The starting design is an antibody Fv modelled against guanylate kinase from Bradymonadales. Every structure and outcome here is a computed view of the interface, and none comes from a laboratory measurement.

Target: MAVKSVKDTMKKGVLFIVCGPSGVGKTTLAQHLLESCDRLTPSVSYTTRAPRKGEVDGVDYHFVDEDAFVEMRDRDQFAEWARVHGNFYGTPVAGILQAWKDDRDVLFDIDYQGASQLQERFPEDARSVLVIPPSIQVLEKRLRGRATDADAVIAQRLDAARHELAQFELYDYIIENDDFDVALQRLTAIYQACTQQMPLFRNRMMELLGE

Starting design: VH: EVQLQQSGPELVQPGASVKISCKTSGYTFTDYAYHWVKQSHGKSLEWIGGISTDNDKASYKQSFKDKATLTVDKSSSTAYMELNSLTSEDSAVYYCATRAFKYWGQGTLVTVSA VL: DILLTQSPAILSVSPGERVSFSCRASQSIELFLHWFQQRINGSPRLLIEYASQLESGIPSRFSGSGSGTDFTLTINSVESEDIADYYCQQFKTNLATFGSGTKLEIK

Predicted structure:
């Protein structure tokens, strides 16, 4: 039988994408998920923005200048990339392949543009979740609670949030973040289900069948 | 459906210039760089250069730096390569490619005849 | 400049045989290697990206392996439609480089 050897097939993992508008709490949810799931590792993106206080190169981001970023992009070294508020952000393909070699899954905290690109490039491996507020009114209240923003700025942020939420059909799953513990439990359950998807088990099944 | 449509064959005299076009459809023109590749009859592929569509910066293989000029026109979704001072050594098929060589044009035959 | 050396220049095999194509880089290019197929009178066609990642729509009989300086493209059971020239190409640097090519012939 000319069945391809299991050891010749590169091992893959879950590419777990968490999206949602600013103020919905997705970053805090993602951090708690990373703390509770040993296989899950954060994606370290490249960016052209300057480091903020406390950020560490190679840990929070790979900080590069625009020329270096564009050269990598033009060589197709990013699995997804976007320009956001005048700065580039991109996920290196090499980072994904290394995580898989290390038997790890990867968490992405990116916007809908990056999610679409990852899903197109890794359709069997990428799974996406949109975190939504209980209502637009709740999201507005949270944005206004930052007291220093003018009404025009708050209106712009709400318009951006509506635009991001309008992309909902892109995503595999939706969770509402009203009660944080419930939202985290649902997010964790979705990730755990993704770790059991059939394509990840092809090699294990060949071993079980003695092949 | 992504298509890169190149301009048709060129028969030119030595010393002339030619400008080859590469028009994109079914793909966002500004996402990735456009590359140009030379293939002389019976020979391997030779990279000429590439141009970024968001900042219009071009890079060239040293041997083509004075031979080729790469440009883009975002409004028509078209990349261009101009070859100057043509000689018989420039007779070849020229390809455009994008998204790190995932998508290729059909090729443009350039024949330089005495 | 990074040089890519392909060997052999010509592979002549019978239908159904397993065949392997070699590409060696003059310095490490990590995983930044593509494999292309070019049939007679056709444009190059991407088969494998990142040394081992099979492109969508490419038959599963094609596979790639290697990293660093030594890379291999394999066809596990050659078919008549596989008659073509095969090229490796590095994309680690701005100066994209193609190998010299290997011609596959069917006996």
């Amino acid at each position: 039988m000319a069945v391809k050897s299991v050891k010749d097939t590169m091992k893959k993992g879950v590419l777990f994408i968490v999206c949602g508008p600013s103020g919905v709490g997705k970053t805090t949810l993602a951090q708690h998920l990373l703390e509770s799931c040993d296989r899950l590792t954060p994606s370290v993106s490249y960016t052209t923005r300057a480091p903020r206080k406390g950020e560490v190169d190679g840990v929070d981001y790979h900080f590069v200048d625009e020329d270096a970023f564009v050269e990598m992009r033009d060589r197709d070294q990013f699995a997804e990339w976007a320009r956001v508020h005048g700065n580039f952000y991109g996920t290196p393909v090499a980072g994904i392949l290394q995580a898989w070699k290390d038997d790890r899954d990867v968490l992405f905290d990116i916007d809908y543009q990056g999610a679409s690109q990852l899903q197109e490039r890794f359709p069997e491996d990428a799974r996406s979740v949109l975190v939504i507020p209980p209502s637009i009114q709740v999201l507005e209240k949270r944005l206004r609670g930052r007291a220093t923003d003018a009404d025009a700025v708050i209106a712009q942020r709400l318009d951006a949030a509506r635009h991001e939420l309008a992309q909902f059909e892109l995503y595999d799953y939706i969770i509402e973040n009203d009660d944080f513990d419930v939202a985290l439990q649902r997010l964790t359950a979705i990730y755990q289900a993704c770790t059991q998807q059939m394509p990840l088990f092809r090699n294990r099944m060949m071993e079980l069948l003695g092949e | 459906e992504v298509q890169l449509q190149q301009s048709g064959p060129e028969l030119v005299q030595p010393g002339a210039s030619v400008k080859i076009s590469c028009k994109t459809s079914g793909y966002t023109f500004t996402d990735y760089a456009y590359h140009w590749v030379k293939q002389s009859h019976g020979k391997s592929l030779e990279w000429i250069g590439g141009i970024s569509t968001d900042n219009d910066k071009a890079s060239y293989k040293q041997s083509f730096k004075d031979k080729a000029t790469l440009t883009v026109d975002k409004s028509s979704s078209t990349a261009y390569m101009e070859l100057n001072s043509l000689t018989s050594e420039d007779s070849a098929v020229y390809y455009c490619a994008t998204r790190a060589f995932k998508y290729w044009g059909q090729g443009t035959l350039v024949t330089v005849s005495a | 400049d990074i040089l890519l050396t392909q060997s052999p220049a010509i592979l002549s095999v019978s239908p159904g045989e397993r065949v392997s194509f070699s590409c060696r880089a003059s310095q490490s290019i990590e995983l930044f290697l593509h494999w292309f197929q070019q049939r007679i009178n056709g444009s190059p066609r991407l088969l494998i990206e990142y040394a081992s990642q099979l492109e969508s729509g490419i038959p599963s009989r094609f596979s790639g392996s290697g990293s660093g300086t030594d890379f291999t493209l394999t066809i596990n059971s050659v078919e008549s439609e596989d008659i073509a020239d095969y090229y490796c190409q590095q994309f680690k640097t701005n100066l994209a480089t193609f190998g010299s090519g290997t011609k596959l012939e069917i006996k």

Heavy- and light-chain residues are prefixed H: and L:, numbered sequentially along each chain; unprefixed residues are the target's. CDR-H2 and CDR-L3 meet the charged helix bearing Glu71, Arg73, Asp74 and Arg75. In the loop that follows, Asp76 touches H:Ala100 and Gln77 touches L:Phe32 and L:Phe91. L:Tyr50 rests on Val93 and Leu97, while H:Arg99 and L:Glu49 form salt bridges with Glu120 and Arg121, respectively. Each mutant is compared with the working design, the best so far.

Q: Is the H:p.Asp54Tyr mutant predicted to bind worse than the starting design?

A: No, better, and it becomes the working design. This CDR-H2 position gives up a salt bridge with Arg73 to pack against Val70 and Phe88 and hydrogen-bond to Glu66. The ring probably helps by covering nonpolar surface beyond aspartate's reach.

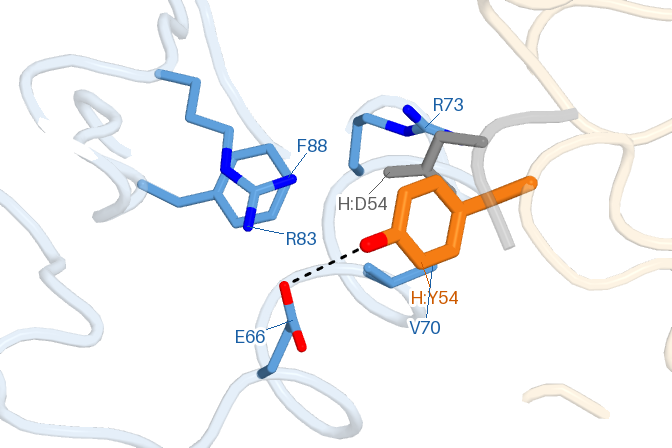
H:p.Asp54Tyr with Glu66, Val70, Arg73 and Phe88 (old side chain gray, new orange, target residues blue). Dashes in these pictures mark polar contacts in a single prediction; the text counts only contacts that most of the models share.

Q: How would H:p.Ser52Ile with H:p.Lys102Gln change the modelled interaction?

A: It would weaken it. In CDR-H2, isoleucine lies against Glu71 and cannot supply serine's hydrogen bond to Asp74. In CDR-H3, glutamine removes a positive charge near Arg121 but reduces the Asp76 salt bridge to a hydrogen bond. Either loss could be responsible.

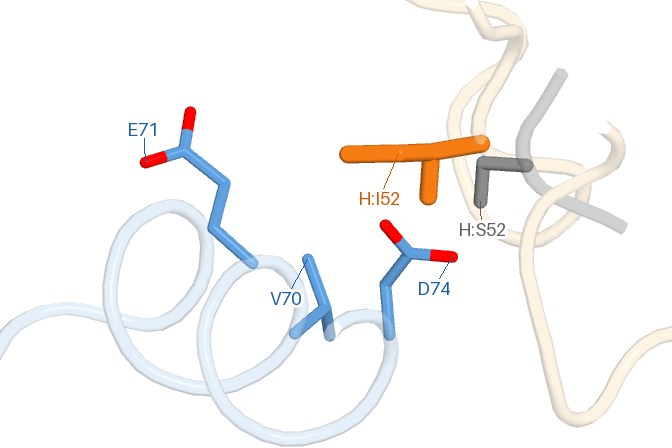
H:p.Ser52Ile with Val70, Glu71 and Asp74.

Q: Claim: the H:p.Tyr32Ser, L:p.Thr93Trp mutant and the working design bind about equally. True or false?

A: True, as predicted, and neither substitution is kept. In CDR-H1, serine loses tyrosine's packing on Arg73 and Asp76 and its hydrogen bond to Asp76. In CDR-L3, tryptophan only grazes Arg75, as threonine does. The contacts do not explain why the losses cost so little.

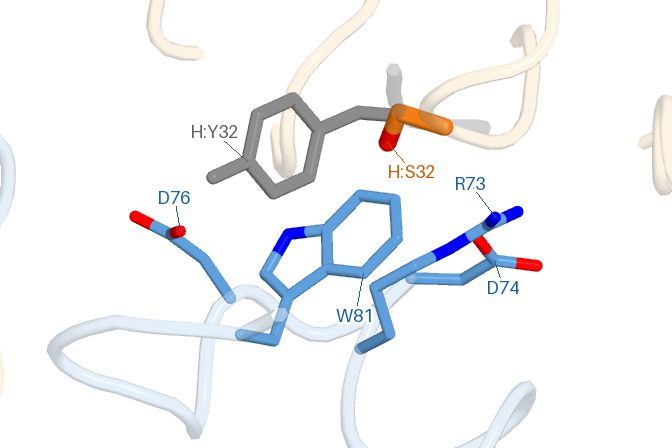
H:p.Tyr32Ser with Arg73, Asp74, Asp76 and Trp81.

Q: Does L:p.Phe32Tyr show enhanced predicted affinity over the working design?

A: Yes, enhanced, and it is carried forward. Both rings pack against Gln77 from CDR-L1. A hydroxyl may suit this polar neighbor, but no new contact accounts for the gain.

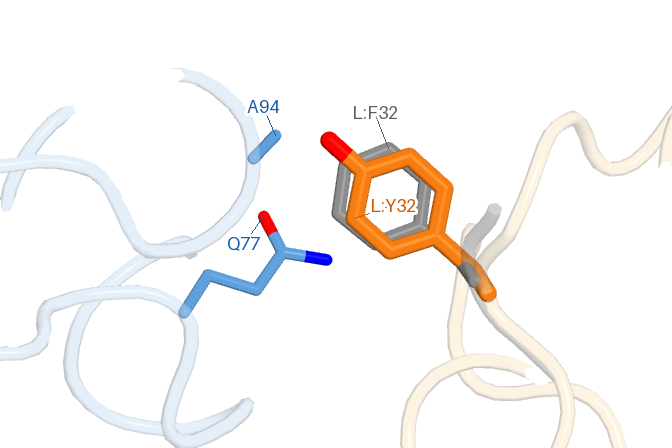
L:p.Phe32Tyr with Gln77 and Ala94.

Q: Is predicted binding lower or higher after H:p.Ala33Tyr with H:p.Tyr54Lys?

A: Much lower. In CDR-H1, tyrosine sits against Asp74 just as alanine does. Lysine keeps the Val70 contact, loses Glu66 and Phe88, and brings a positive charge close to Arg73. Lost packing and repulsion are plausible causes, though the paired substitutions cannot be judged separately.

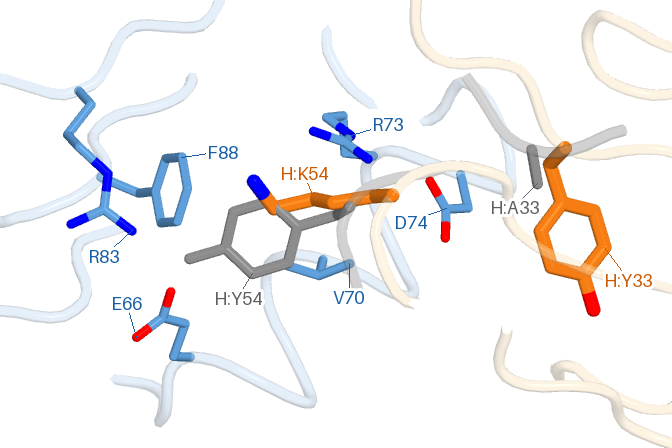
H:p.Tyr54Lys and H:p.Ala33Tyr with Glu66, Val70, Arg73, Asp74 and Phe88.

Q: Is the L:p.Asn94Tyr mutant expected to bind worse than the working design?

A: Yes, worse. In CDR-L3, asparagine hydrogen-bonds to Arg75, whereas tyrosine merely leans against it. The small amide's hydrogen bond appears to be worth more than the ring's bulk.

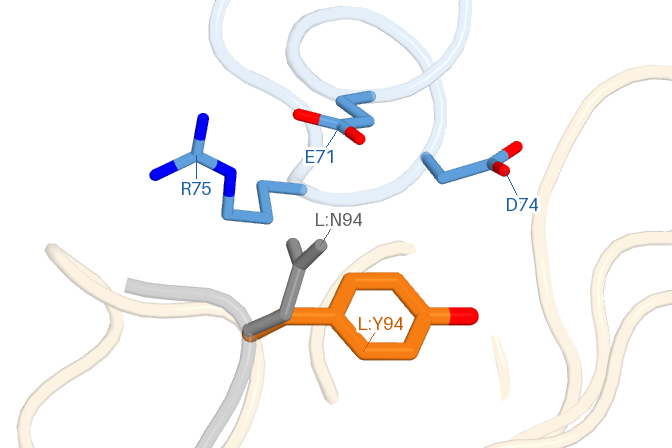
L:p.Asn94Tyr with Glu71, Asp74 and Arg75.

Q: How would L:p.Gln53Phe with L:p.Asn94Asp change the computed interaction?

A: It would weaken it greatly. In CDR-L2, phenylalanine trades glutamine's Leu97 contact for Lys12 and Trp100. Aspartate, despite its complementary charge, hardly reaches Arg75, and that hydrogen bond is lost again. Nearby Glu71 and Asp74 may disfavor an acid, but either substitution could contribute.

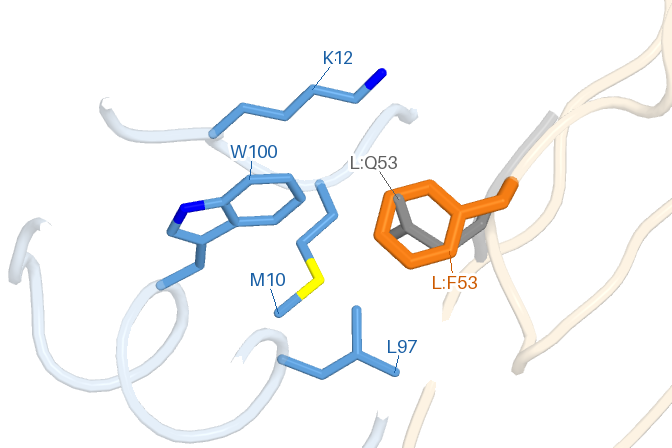
L:p.Gln53Phe with Met10, Lys12, Leu97 and Trp100.

Q: Claim: the H:p.Ala33Asn, H:p.Asn55Asp mutant and the working design bind about equally. True or false?

A: False; the mutant is predicted to bind better, and both substitutions are kept. Where alanine only packs on Asp74, H:Asn33 hydrogen-bonds to Asp76 and the Arg73 backbone. CDR-H2 position 55, previously without a lasting contact, forms a salt bridge with Arg73.

The binder also shifts. H:His35 gains a hydrogen bond to Asp76 and H:Tyr54 reaches Trp81 and Arg83, while hydrogen bonds from H:Asp31, H:Ser52 and H:Tyr54 disappear. The new polar network probably helps, though neither substitution can take sole credit.

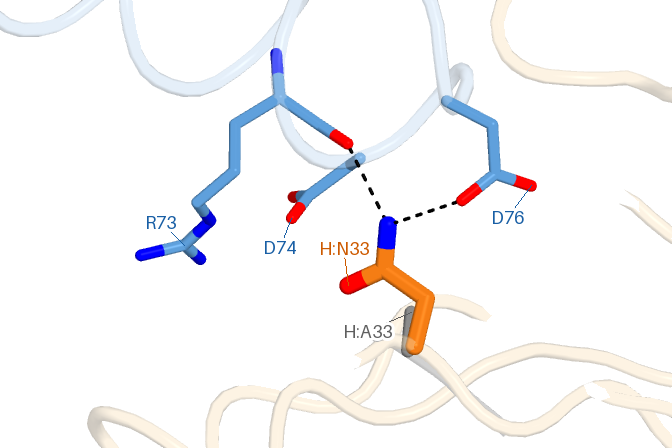
H:p.Ala33Asn with Arg73, Asp74 and Asp76, the old binder superimposed on the new pose.

Q: Does L:p.Gln53His show enhanced modelled affinity over the working design?

A: No, comparable, so glutamine stays. Histidine retains Leu97 and adds Met10 and Trp100, while H:Tyr54 loses Arg83. Extra packing from this CDR-L2 position seems to bring little.

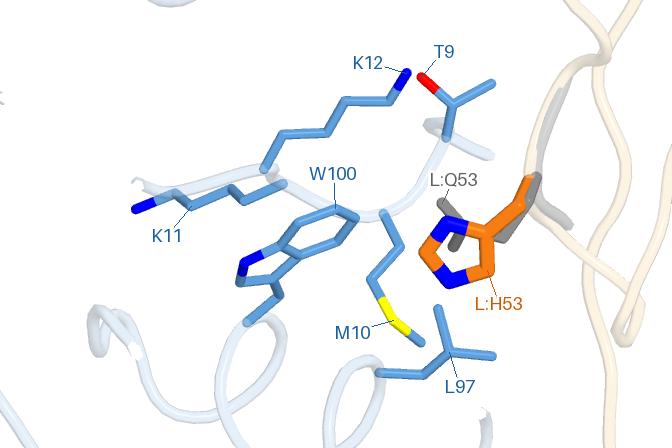
L:p.Gln53His with Met10, Leu97 and Trp100.

Q: Is computed binding lower or higher after H:p.Tyr54Arg?

A: Much lower. Tyrosine's packing on Trp81, Arg83 and Phe88 vanishes, and arginine lies against the like-charged Arg73. The binder moves, and H:Asn33 and H:His35 lose their hydrogen bonds to the target. Together with the lysine mutant, this suggests that position 54 needs its ring and tolerates positive charge poorly.

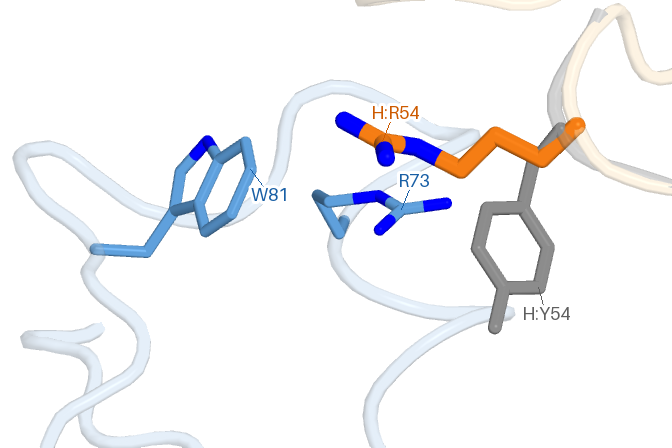
H:p.Tyr54Arg with Arg73 and Trp81, the old binder overlaid on the new pose.

Q: Is the H:p.Arg99Met mutant predicted to bind worse than the working design?

A: Yes, worse. Methionine preserves this CDR-H3 position's packing on Glu120 and Arg121, but loses the salt bridge and the hydrogen bond to the Glu120 backbone. H:Thr28 gains hydrogen bonds to Glu120, apparently too little to replace arginine's charged tip.

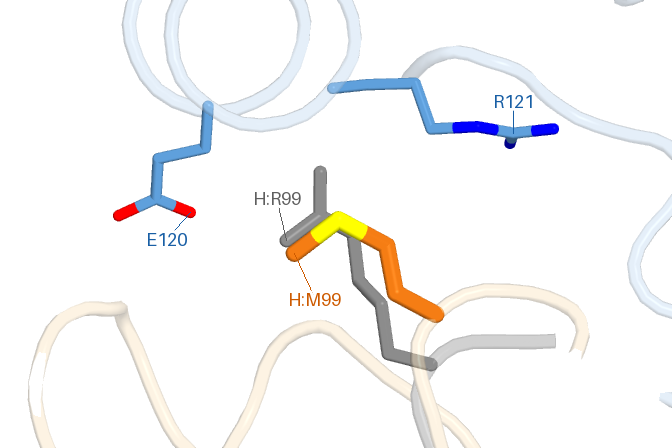
H:p.Arg99Met with Glu120 and Arg121.

Q: How would H:p.Ala100Arg change the modelled interaction?

A: It likely would not change it, and alanine stays. Arginine keeps the CDR-H3 contact with Asp76 without forming a salt bridge, and extends to Arg121. Added packing and like-charge repulsion there may cancel.

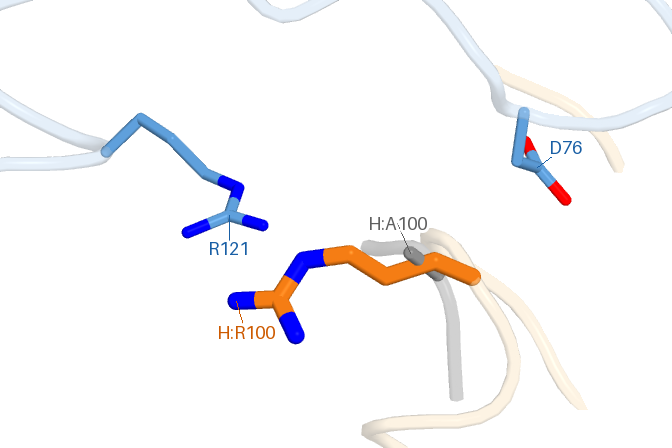
H:p.Ala100Arg with Asp76 and Arg121.

Q: Claim: the H:p.Lys57Glu mutant and the working design bind about equally. True or false?

A: True in the prediction, so lysine is retained. Glutamate gives up the Val70 contact and Asp74 salt bridge and finds no stable partner. This CDR-H2 bridge may contribute little, or new packing of H:Phe29 on Gln117 and Glu120 may compensate.

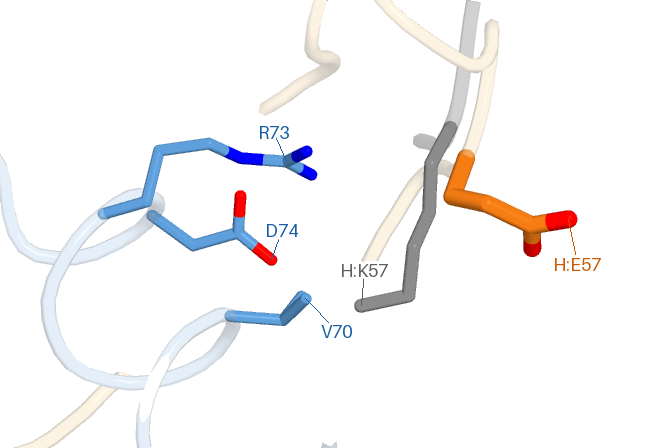
H:p.Lys57Glu with Val70, Arg73 and Asp74.

Q: Does H:p.Ser52Asn show enhanced predicted affinity over the working design?

A: Yes, enhanced, and it joins the working design. Serine by now only brushes Arg73 and Asp74, whereas asparagine packs against Arg73. H:Asn33 also settles against Asp74 and Asp76, though L:Lys92 loses a backbone hydrogen bond to Arg75. A slightly longer side chain that stays polar, unlike isoleucine, may fit this charged surface more closely.

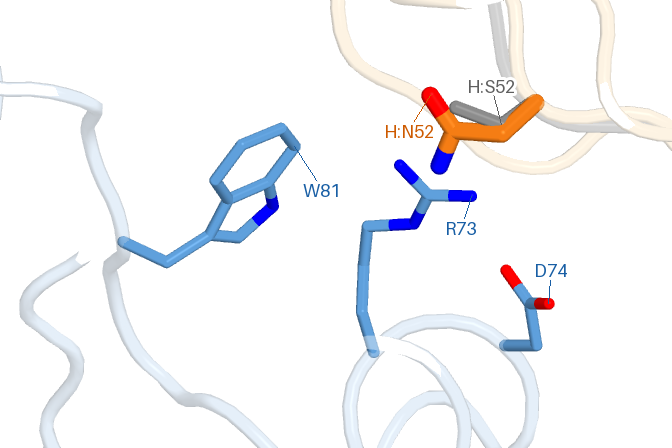
H:p.Ser52Asn with Arg73, Asp74 and Trp81.

Q: Is expected binding lower or higher after L:p.Lys92Asn?

A: Neither; it is essentially the same, and lysine stays. Lysine scarcely meets Arg75 and Gln77, while asparagine restores the CDR-L3 backbone hydrogen bond to Arg75. That bond requires no particular side chain and seems to add little.

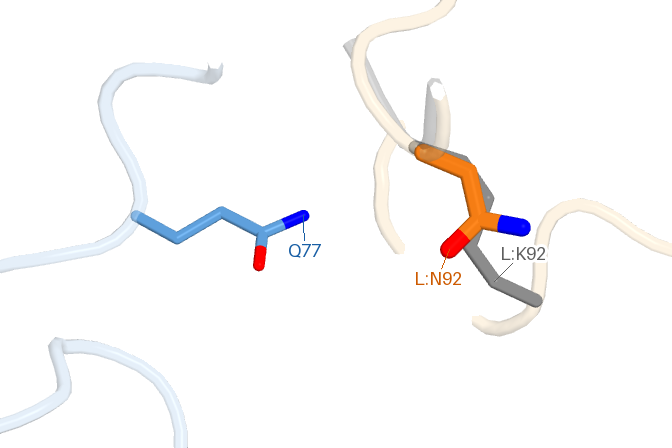
L:p.Lys92Asn beside Gln77.

The best design overall carries H:p.Ala33Asn, H:p.Ser52Asn, H:p.Asp54Tyr, H:p.Asn55Asp and L:p.Phe32Tyr. It is predicted to bind far better than the starting design, with a confidently modelled interface.

Final design: VH: EVQLQQSGPELVQPGASVKISCKTSGYTFTDYNYHWVKQSHGKSLEWIGGINTYDDKASYKQSFKDKATLTVDKSSSTAYMELNSLTSEDSAVYYCATRAFKYWGQGTLVTVSA VL: DILLTQSPAILSVSPGERVSFSCRASQSIELYLHWFQQRINGSPRLLIEYASQLESGIPSRFSGSGSGTDFTLTINSVESEDIADYYCQQFKTNLATFGSGTKLEIK

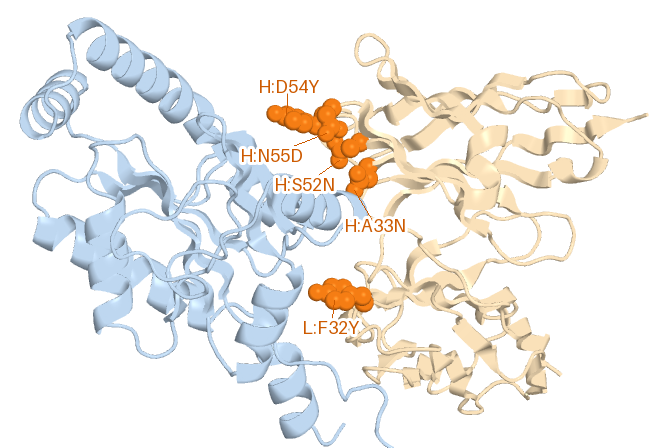
The final complex, with the target pale blue, the binder pale orange and side chains that differ from the start as orange spheres.

The predictions favor compact polar side chains around the target's Arg73 to Asp76 stretch: H:Asn52 against Arg73, L:Asn94 bonded to Arg75, and the jointly introduced H:Asn33 and H:Asp55, which engage Asp76 and Arg73. They also favor an aromatic H:Tyr54 on Trp81, Arg83 and Phe88, L:Tyr32 against Gln77, and a positively charged H:Arg99 paired with Glu120.

They disfavor positive charge at H:54, beside Arg73, and trading the polar contacts of L:Asn94 or H:Arg99 for packing alone. Isoleucine at H:52, tyrosine at H:33, phenylalanine at L:53 and aspartate at L:94 are suspect, but appear only in double mutants. Histidine at L:53, arginine at H:100, glutamate at H:57 and asparagine at L:92 bring no predicted gain, so a new contact does not by itself make a better design.